Researcher: The target is a lytic cellulose monooxygenase (C4-dehydrogenating) from Ascobolus immersus RN42.

Target sequence: MKVAATALVVLASASQAFAHYRFNQLIANGQTYPDGKYIRKWTPYYWNGPIEDVSLPDIRCNANPQTADGTVDVAAGSTVGFRVDQDVIHPGPYTAYLAKAPTDINNWDGNGDWFKIWEQGPTAISSSGISWDMANREWTFKIPASTPSGQYLLRFEHIGLHGASNTNGAQFYMSCAQINVTGGGNGRPGPTIKFPGGYKATDPGVKINIYWPVPTQYIIPGPAVWRG

Starting minibinder: MEFSDEELNLIENLAYLTEDNLNYLEETDAEELTDEIMEEVKEVYLLQSAKIVKNYPNLEPIKEMFEKEFLKEFEEIKKEKRQ

In silico complex, binder last:
Amino acid sequence: MKVAATALVVLASASQAFAHYRFNQLIANGQTYPDGKYIRKWTPYYWNGPIEDVSLPDIRCNANPQTADGTVDVAAGSTVGFRVDQDVIHPGPYTAYLAKAPTDINNWDGNGDWFKIWEQGPTAISSSGISWDMANREWTFKIPASTPSGQYLLRFEHIGLHGASNTNGAQFYMSCAQINVTGGGNGRPGPTIKFPGGYKATDPGVKINIYWPVPTQYIIPGPAVWRG
Amino acid sequence: MEFSDEELNLIENLAYLTEDNLNYLEETDAEELTDEIMEEVKEVYLLQSAKIVKNYPNLEPIKEMFEKEFLKEFEEIKKEKRQ
């Protein structure tokens, strides 16, 4: 395949690289917390590029994440979410997962069982393309009311599909926040997956040409949403 | 010339749109690539490229550069497939 020569000319002429984004602010308790507050900052934190290899530990909470500066109390059933530091313009789905810490969350790297609590896919699919909601900077969703009380990592993710026709061409942007779910119930979250392990580079929602032939459906990666 | 972060992301979208459509045309057997299918590929490509820059007038010249490249390669591939 020929690389589109126009892209090379434009980037060279501008002396610029493609821009990326960070989910850098947790939303909870009716407020948007400051940049990096309660978030496991990756290394280096100013880096806003994607993770592309789904087989690496980096797919969990980005590259070499640090323990967050604290763990915030959130009520089961309450609204949480994330804000991004610049507009997400790449086509693709969003997902949110929880994983319960088996011990003090500050001594746990997140290598456990992740269940999906929210997702957002295409707004429409037609013969002329897939449409996506790309005009947002904030995404919010509920912690299911029956979620057992305890400490969790909350993983928020966008998957950029603009280059996903190639194996490892999908771009994964994610952040993990430390939360303590209070007032929870007796739910049994599932299905669960591992990170890494739960996504395959060849999954139909990871390796996909979104342009032509236009897909008739899109399968968001990961398990079904657990609704409590 | 300097692009905003949003403009750079849209240029990336245009690049992959263009590359993937040209790859499809190059890799599809001539027997399957009827004139009707080739015209549909072109029509959908042009619609998708216009959607990418709809609210970004500074990118119209960039889109036109990608479209010119696509249309040139499209005609060359069509000729090659027809022998």

Modeller: All structures and binding changes here are computed predictions, not measurements.

Researcher: With D20A in the binder, is binding tightened or loosened?

Modeller: Tightened, by the look of the prediction. In the first helix, D20 hydrogen-bonds to target S165 and rests against Y211. Alanine gives up the bond but keeps the ring contact, so a small, uncharged side chain may fit better here. This becomes the parent sequence.

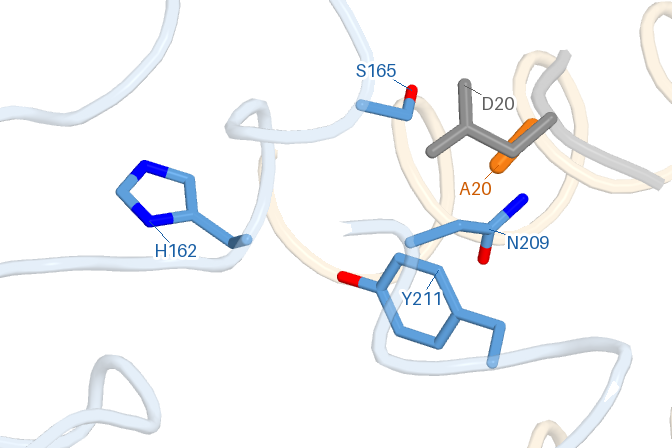
D20A near target S165 and Y211, with the old side chain gray, the new one orange and target residues blue. Each close-up shows one of several predicted models, with close polar atoms joined by dashes; a bond that most other predictions lack is treated as absent in the text.

Researcher: Rate E19Q/E73N/E76W as positive, negative or null for affinity.

Modeller: Null, the model suggests. Q19 keeps the glutamate's hydrogen bond to target N166. In the third helix, N73 loses a salt bridge to target K2, while it and W76 now touch target V3. Gains and losses may cancel, and the parent sequence stays.

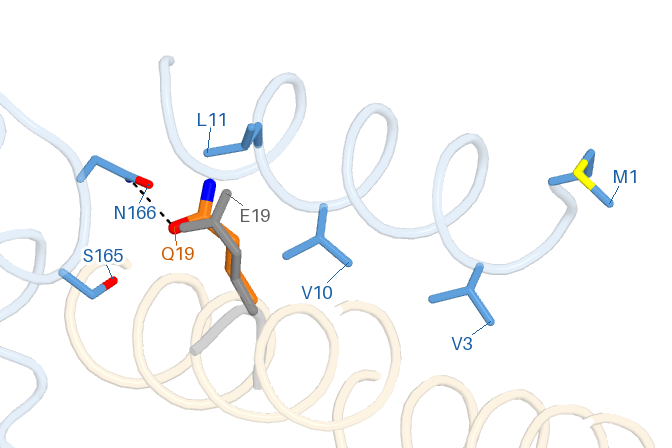
E19Q with target M1, V3 and N166.

Researcher: Is binding diminished in the I11S/E40A/Q48I variant?

Modeller: Yes, predicted binding is greatly diminished, with no reliable bound arrangement. In the parent sequence, I11 grazes target V10, E40 lies against target W212, and Q48 hydrogen-bonds to the backbone of target S128 and Y211. Isoleucine cannot make those bonds, though this design alone cannot assign blame.

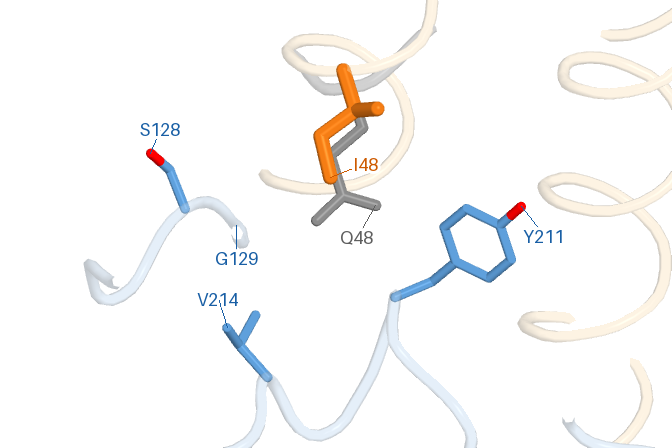
Q48I overlaid on the parent's pose, near target S128 and Y211.

Researcher: Does Q48L alone bind less well than the parent sequence?

Modeller: Yes, far less well in the prediction, again without a dependable pose. Leucine is close to glutamine in size but has no amide to pair with the target backbone. That suggests these hydrogen bonds anchor the binder's second helix. Q48 stays.

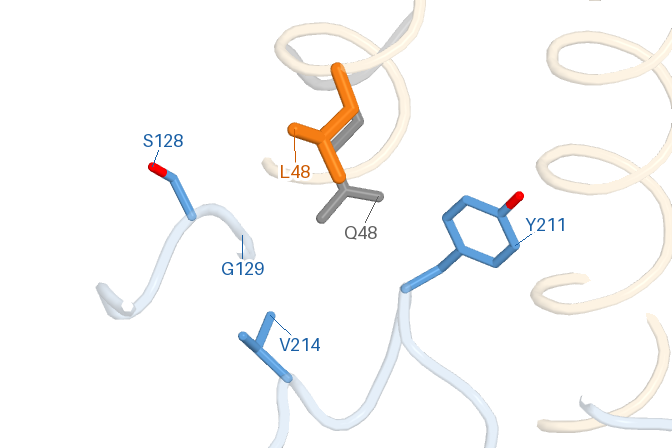
Q48L overlaid on the parent's pose, near target S128 and Y211.

Researcher: Does E12V/N21D/F66V tighten or loosen binding?

Modeller: It is predicted to loosen it. E12 hydrogen-bonds to target H90 and H162, whereas valine only touches H90. V66 loses the phenylalanine's contact with target A7 and V10, and D21, like the asparagine, only brushes target Y211 and W212. Either shortened side chain could be responsible, and the design is dropped.

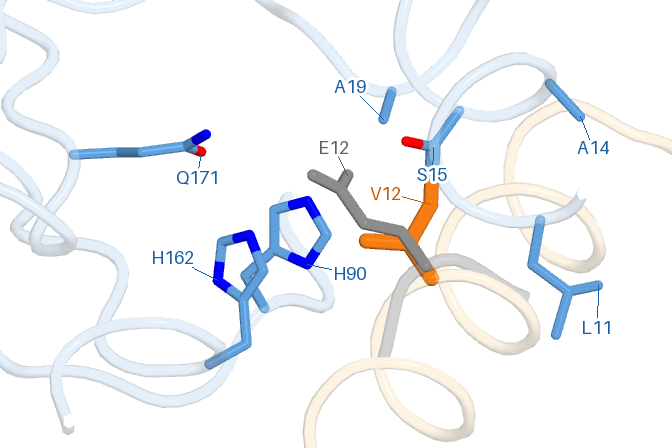
E12V with target H90, H162 and Q171.

Researcher: How does D5I/L17V/L22Y rate for affinity?

Modeller: Strongly negative, as computed. I5 keeps the aspartate's contact with target Q86 but loses A19. V17 still meets target Y211, and Y22 reaches target M1 and V3 where leucine hardly touched anything. Some contacts with the target's N-terminal stretch disappear, but these modest shifts don't explain so large a drop.

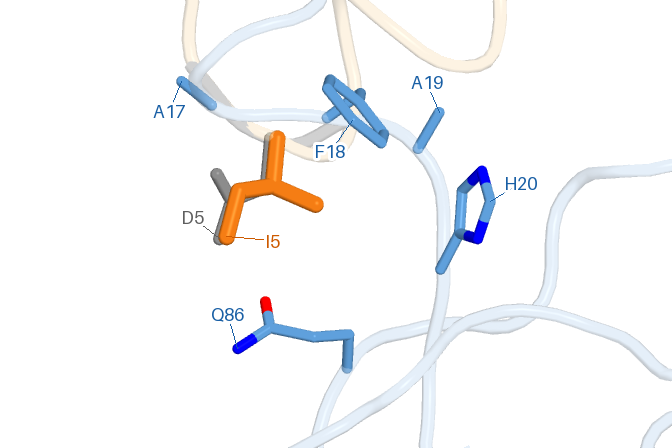
D5I with target A19 and Q86.

Researcher: Is binding diminished with E19I/A20H/E69L?

Modeller: Yes, sharply, according to the model. I19 trades a hydrogen bond to target N166 for contact with A7 and L11. L69 loses the glutamate's hold on target A4 and T6. H20 restores a hydrogen bond to target S165, but adds bulk where a smaller residue had helped. None is carried forward.

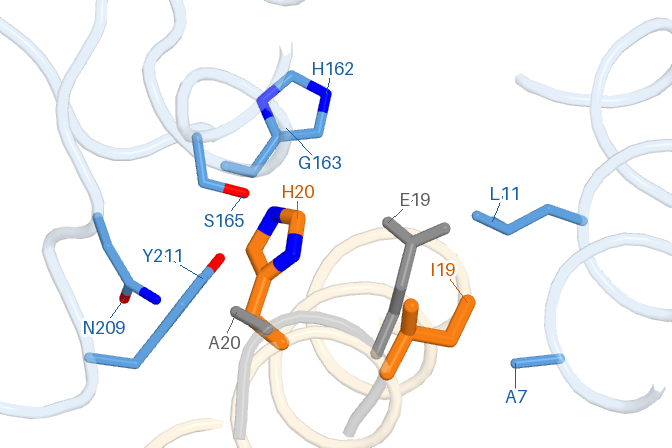
A20H and E19I with target A7, L11, S165 and Y211.

Researcher: Does L17Q/N21I/N58R bind less well than the parent sequence?

Modeller: No, it is predicted to bind better. Isoleucine sits against target Y211 and W212, which N21 only skimmed, and a nonpolar side chain plausibly suits those rings. Q17 keeps the leucine's contact with Y211, and position 58 has no lasting target contact either way. The binder's A20 backbone also gains a hydrogen bond to target N209. The credit cannot be divided, and all three enter the parent sequence.

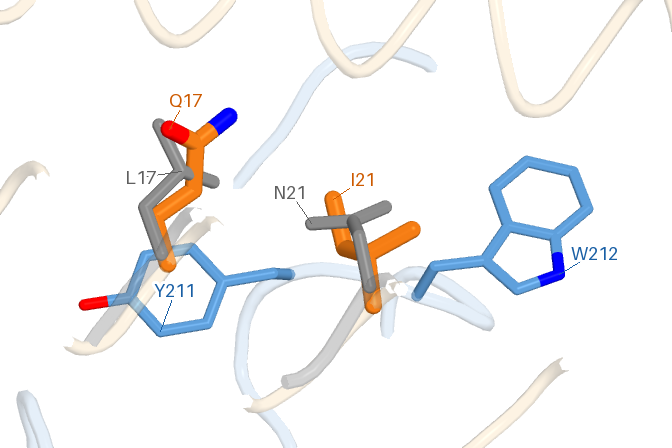
N21I and L17Q with target Y211 and W212.

Researcher: With E12H/Y16V/I37L, is binding tightened or loosened?

Modeller: Much loosened, going by the prediction. H12 lacks the glutamate's hydrogen bond to target H90, touching Q16 and H162 instead. V16 meets target H162 and G163 as the tyrosine did, and L37 settles more closely against target W212. The missing bond is a likely but unisolated cause. The parent sequence stands.

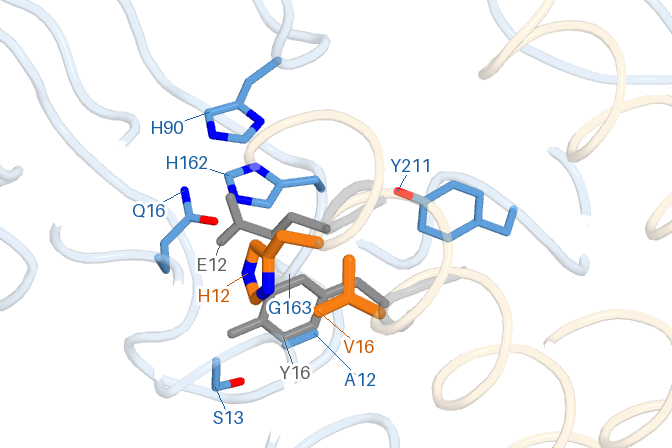
E12H and Y16V with target Q16, H90, H162 and G163.

Researcher: Is E19D positive, negative or null?

Modeller: Null, most likely, for predicted affinity. Here E19 only grazes target M1 and N166. Aspartate contacts M1 and V3 and hydrogen-bonds to the K2 backbone, yet these additions at the target's chain end appear to earn nothing. E19 stays.

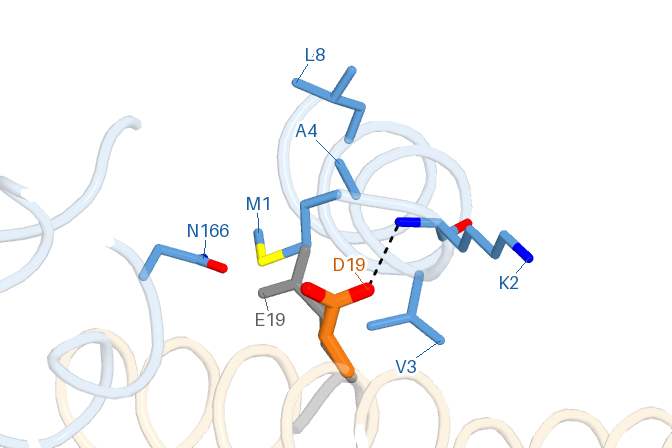
E19D with target M1, K2 and V3.

Researcher: Is binding diminished in E12Q/Q17M/V44R?

Modeller: Yes, heavily in the model. Q12 hydrogen-bonds to target H162 in place of H90, and M17 still touches target Y211. R44 keeps the valine's contact with target W212 and bonds to the S127 backbone, but the binder's Q48 loses its backbone bonds. Arginine may be displacing that anchor, though losing the charge at position 12 could also matter. The design is set aside.

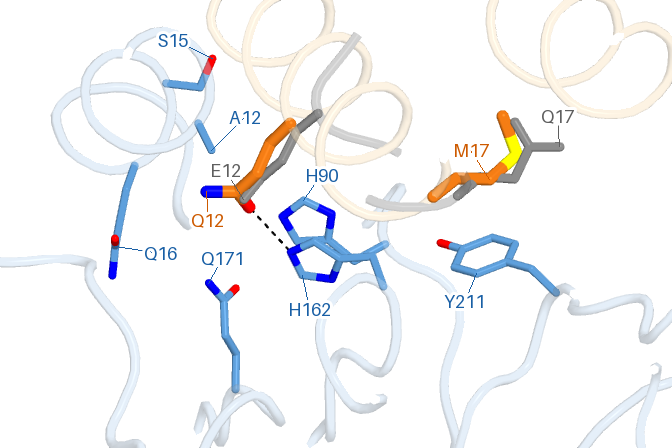
E12Q and Q17M with target H90, H162 and Y211.

Researcher: Does E40D bind less well than the parent sequence?

Modeller: No, just as well, as modelled. Both acids lie against target W212, so side-chain length seems to matter little at this second-helix position. The parent sequence keeps E40.

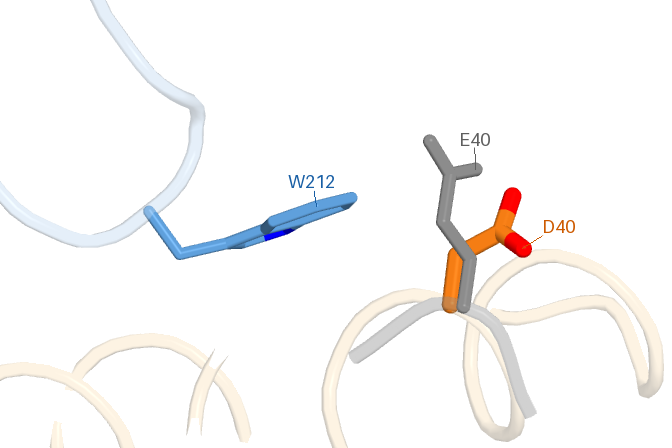
E40D with target W212.

Researcher: Is binding tightened or loosened by N13I/E19W/E40V?

Modeller: Greatly loosened in the prediction, which finds no trustworthy pose. Isoleucine cannot reproduce N13's hydrogen bonds to target H90 and the I89 backbone. Tryptophan adds bulk near target M1 and N166, and valine replaces the acid beside target W212. Any could contribute, and none is kept.

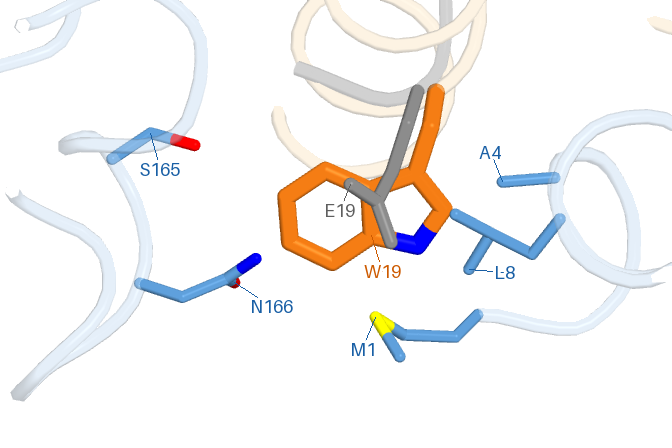
E19W overlaid on the parent's pose, near target M1 and N166.

Researcher: Rate N13D/A15S/Y16A for affinity.

Modeller: Positive, the model indicates. D13 gives up the bond to the target's I89 backbone, keeps the one to H90 and nestles against H90 and H162. A16 still touches H162 but loses the tyrosine's contact with target G163, while position 15 remains marginal near target A7. A carboxylate may suit the histidines, and removing the ring may make room, but neither is tested alone. All three join the parent sequence.

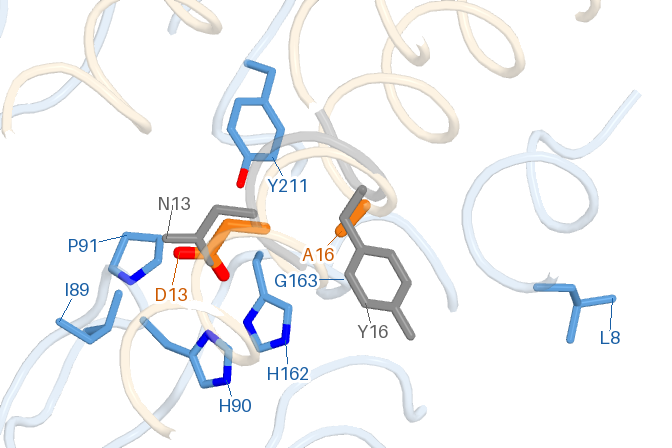
N13D and Y16A with target I89, H90, H162 and G163.

Researcher: Is binding diminished with L8M?

Modeller: No, predicted binding is undiminished, though no better. Leucine touches target Q16 and A19, and methionine touches Q16 and F18. Either nonpolar side chain seems adequate, so L8 remains.

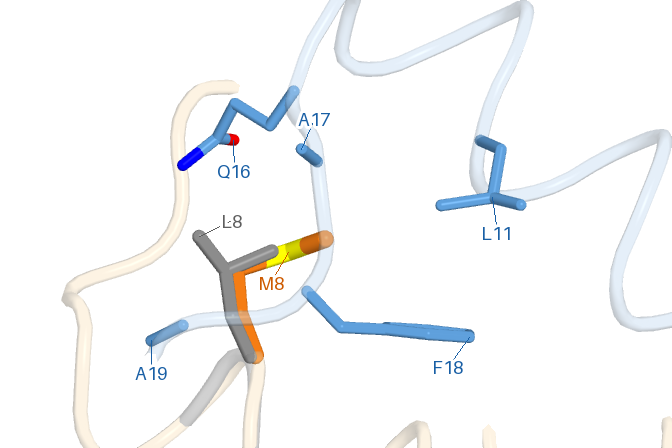
L8M with target Q16, F18 and A19.

Researcher: Does D13E/Q48M/K51L bind less well than the parent sequence?

Modeller: Yes, far less well by prediction, with no convincing placement on the target. Methionine removes the Q48 amide, leucine removes K51's hydrogen bond to target S131, and glutamate lengthens the acid facing target H90. Given Q48L, the lost amide could suffice, so the other replacements cannot be judged.

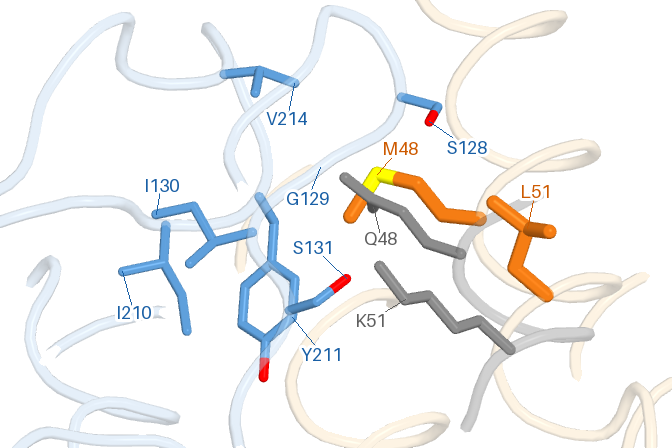
Q48M and K51L overlaid on the parent's pose, near target S128, S131 and Y211.

Researcher: With K51R/F66L/E69D, is binding tightened or loosened?

Modeller: Seemingly neither, in the model. R51 hydrogen-bonds to target S128 instead of S131. L66 keeps target A7 but loses T6, and D69 loses the glutamate's V3 contact and its hydrogen bond to T6. These third-helix contacts may be dispensable, or arginine may compensate. The parent sequence is unchanged.

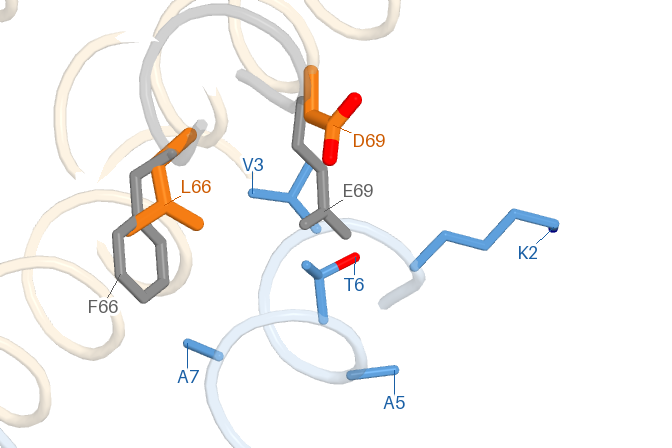
E69D and F66L with target V3, T6 and A7.

Researcher: Is A20Y positive, negative or null for affinity?

Modeller: Strongly negative, by the prediction. Tyrosine touches target G163, S165, N166 and Y211 and hydrogen-bonds to N166, but the backbone bond to target N209 disappears. Together with the aspartate and histidine results, this suggests that a small residue lets the helix sit close, which outweighs extra contacts. A20 stays.

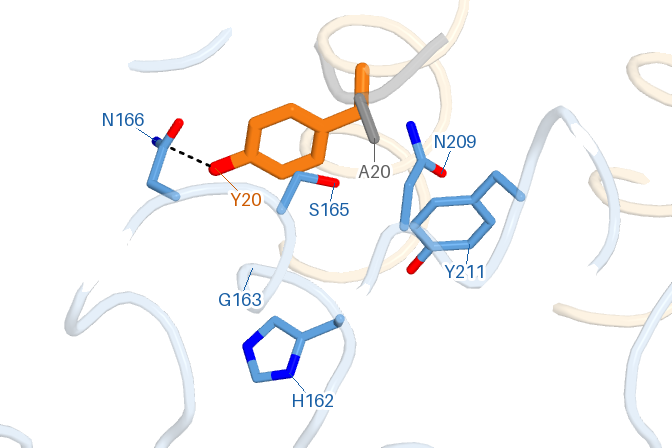
A20Y with target S165, N166, N209 and Y211.

Researcher: Which design is best overall?

Modeller: The one carrying N13D/A15S/Y16A/L17Q/D20A/N21I/N58R. It has a confidently modelled interface and is predicted to bind far better than the starting design.

Final sequence: MEFSDEELNLIEDLSAQTEAILNYLEETDAEELTDEIMEEVKEVYLLQSAKIVKNYPRLEPIKEMFEKEFLKEFEEIKKEKRQ

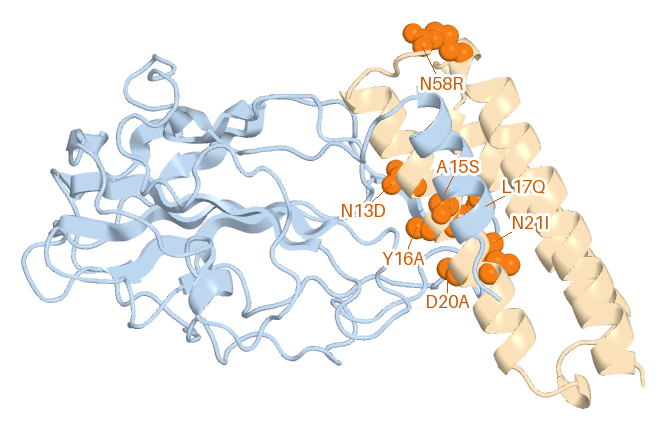
The final complex, with the target pale blue, the binder pale orange and side chains that differ from the start as orange spheres.

Researcher: What does this target want from a binder?

Modeller: The predictions most clearly favor glutamine at binder position 48, bonding to the backbone of target S128 and Y211, and a small residue such as alanine at 20. Each is supported by a single replacement.

From combined replacements, they also favor acids at binder positions 12 and 13 facing target H90 and H162, with alanine nearby at 16. Every design that replaces E12 fares worse. Target Y211 and W212 appear to suit nonpolar neighbors such as the binder's I21 and V44, while binder positions 8, 19 and 40 tolerate conservative replacements.

The predictions argue against a hydrophobic residue at 48, bulk at 20, and assuming that more contacts mean tighter binding.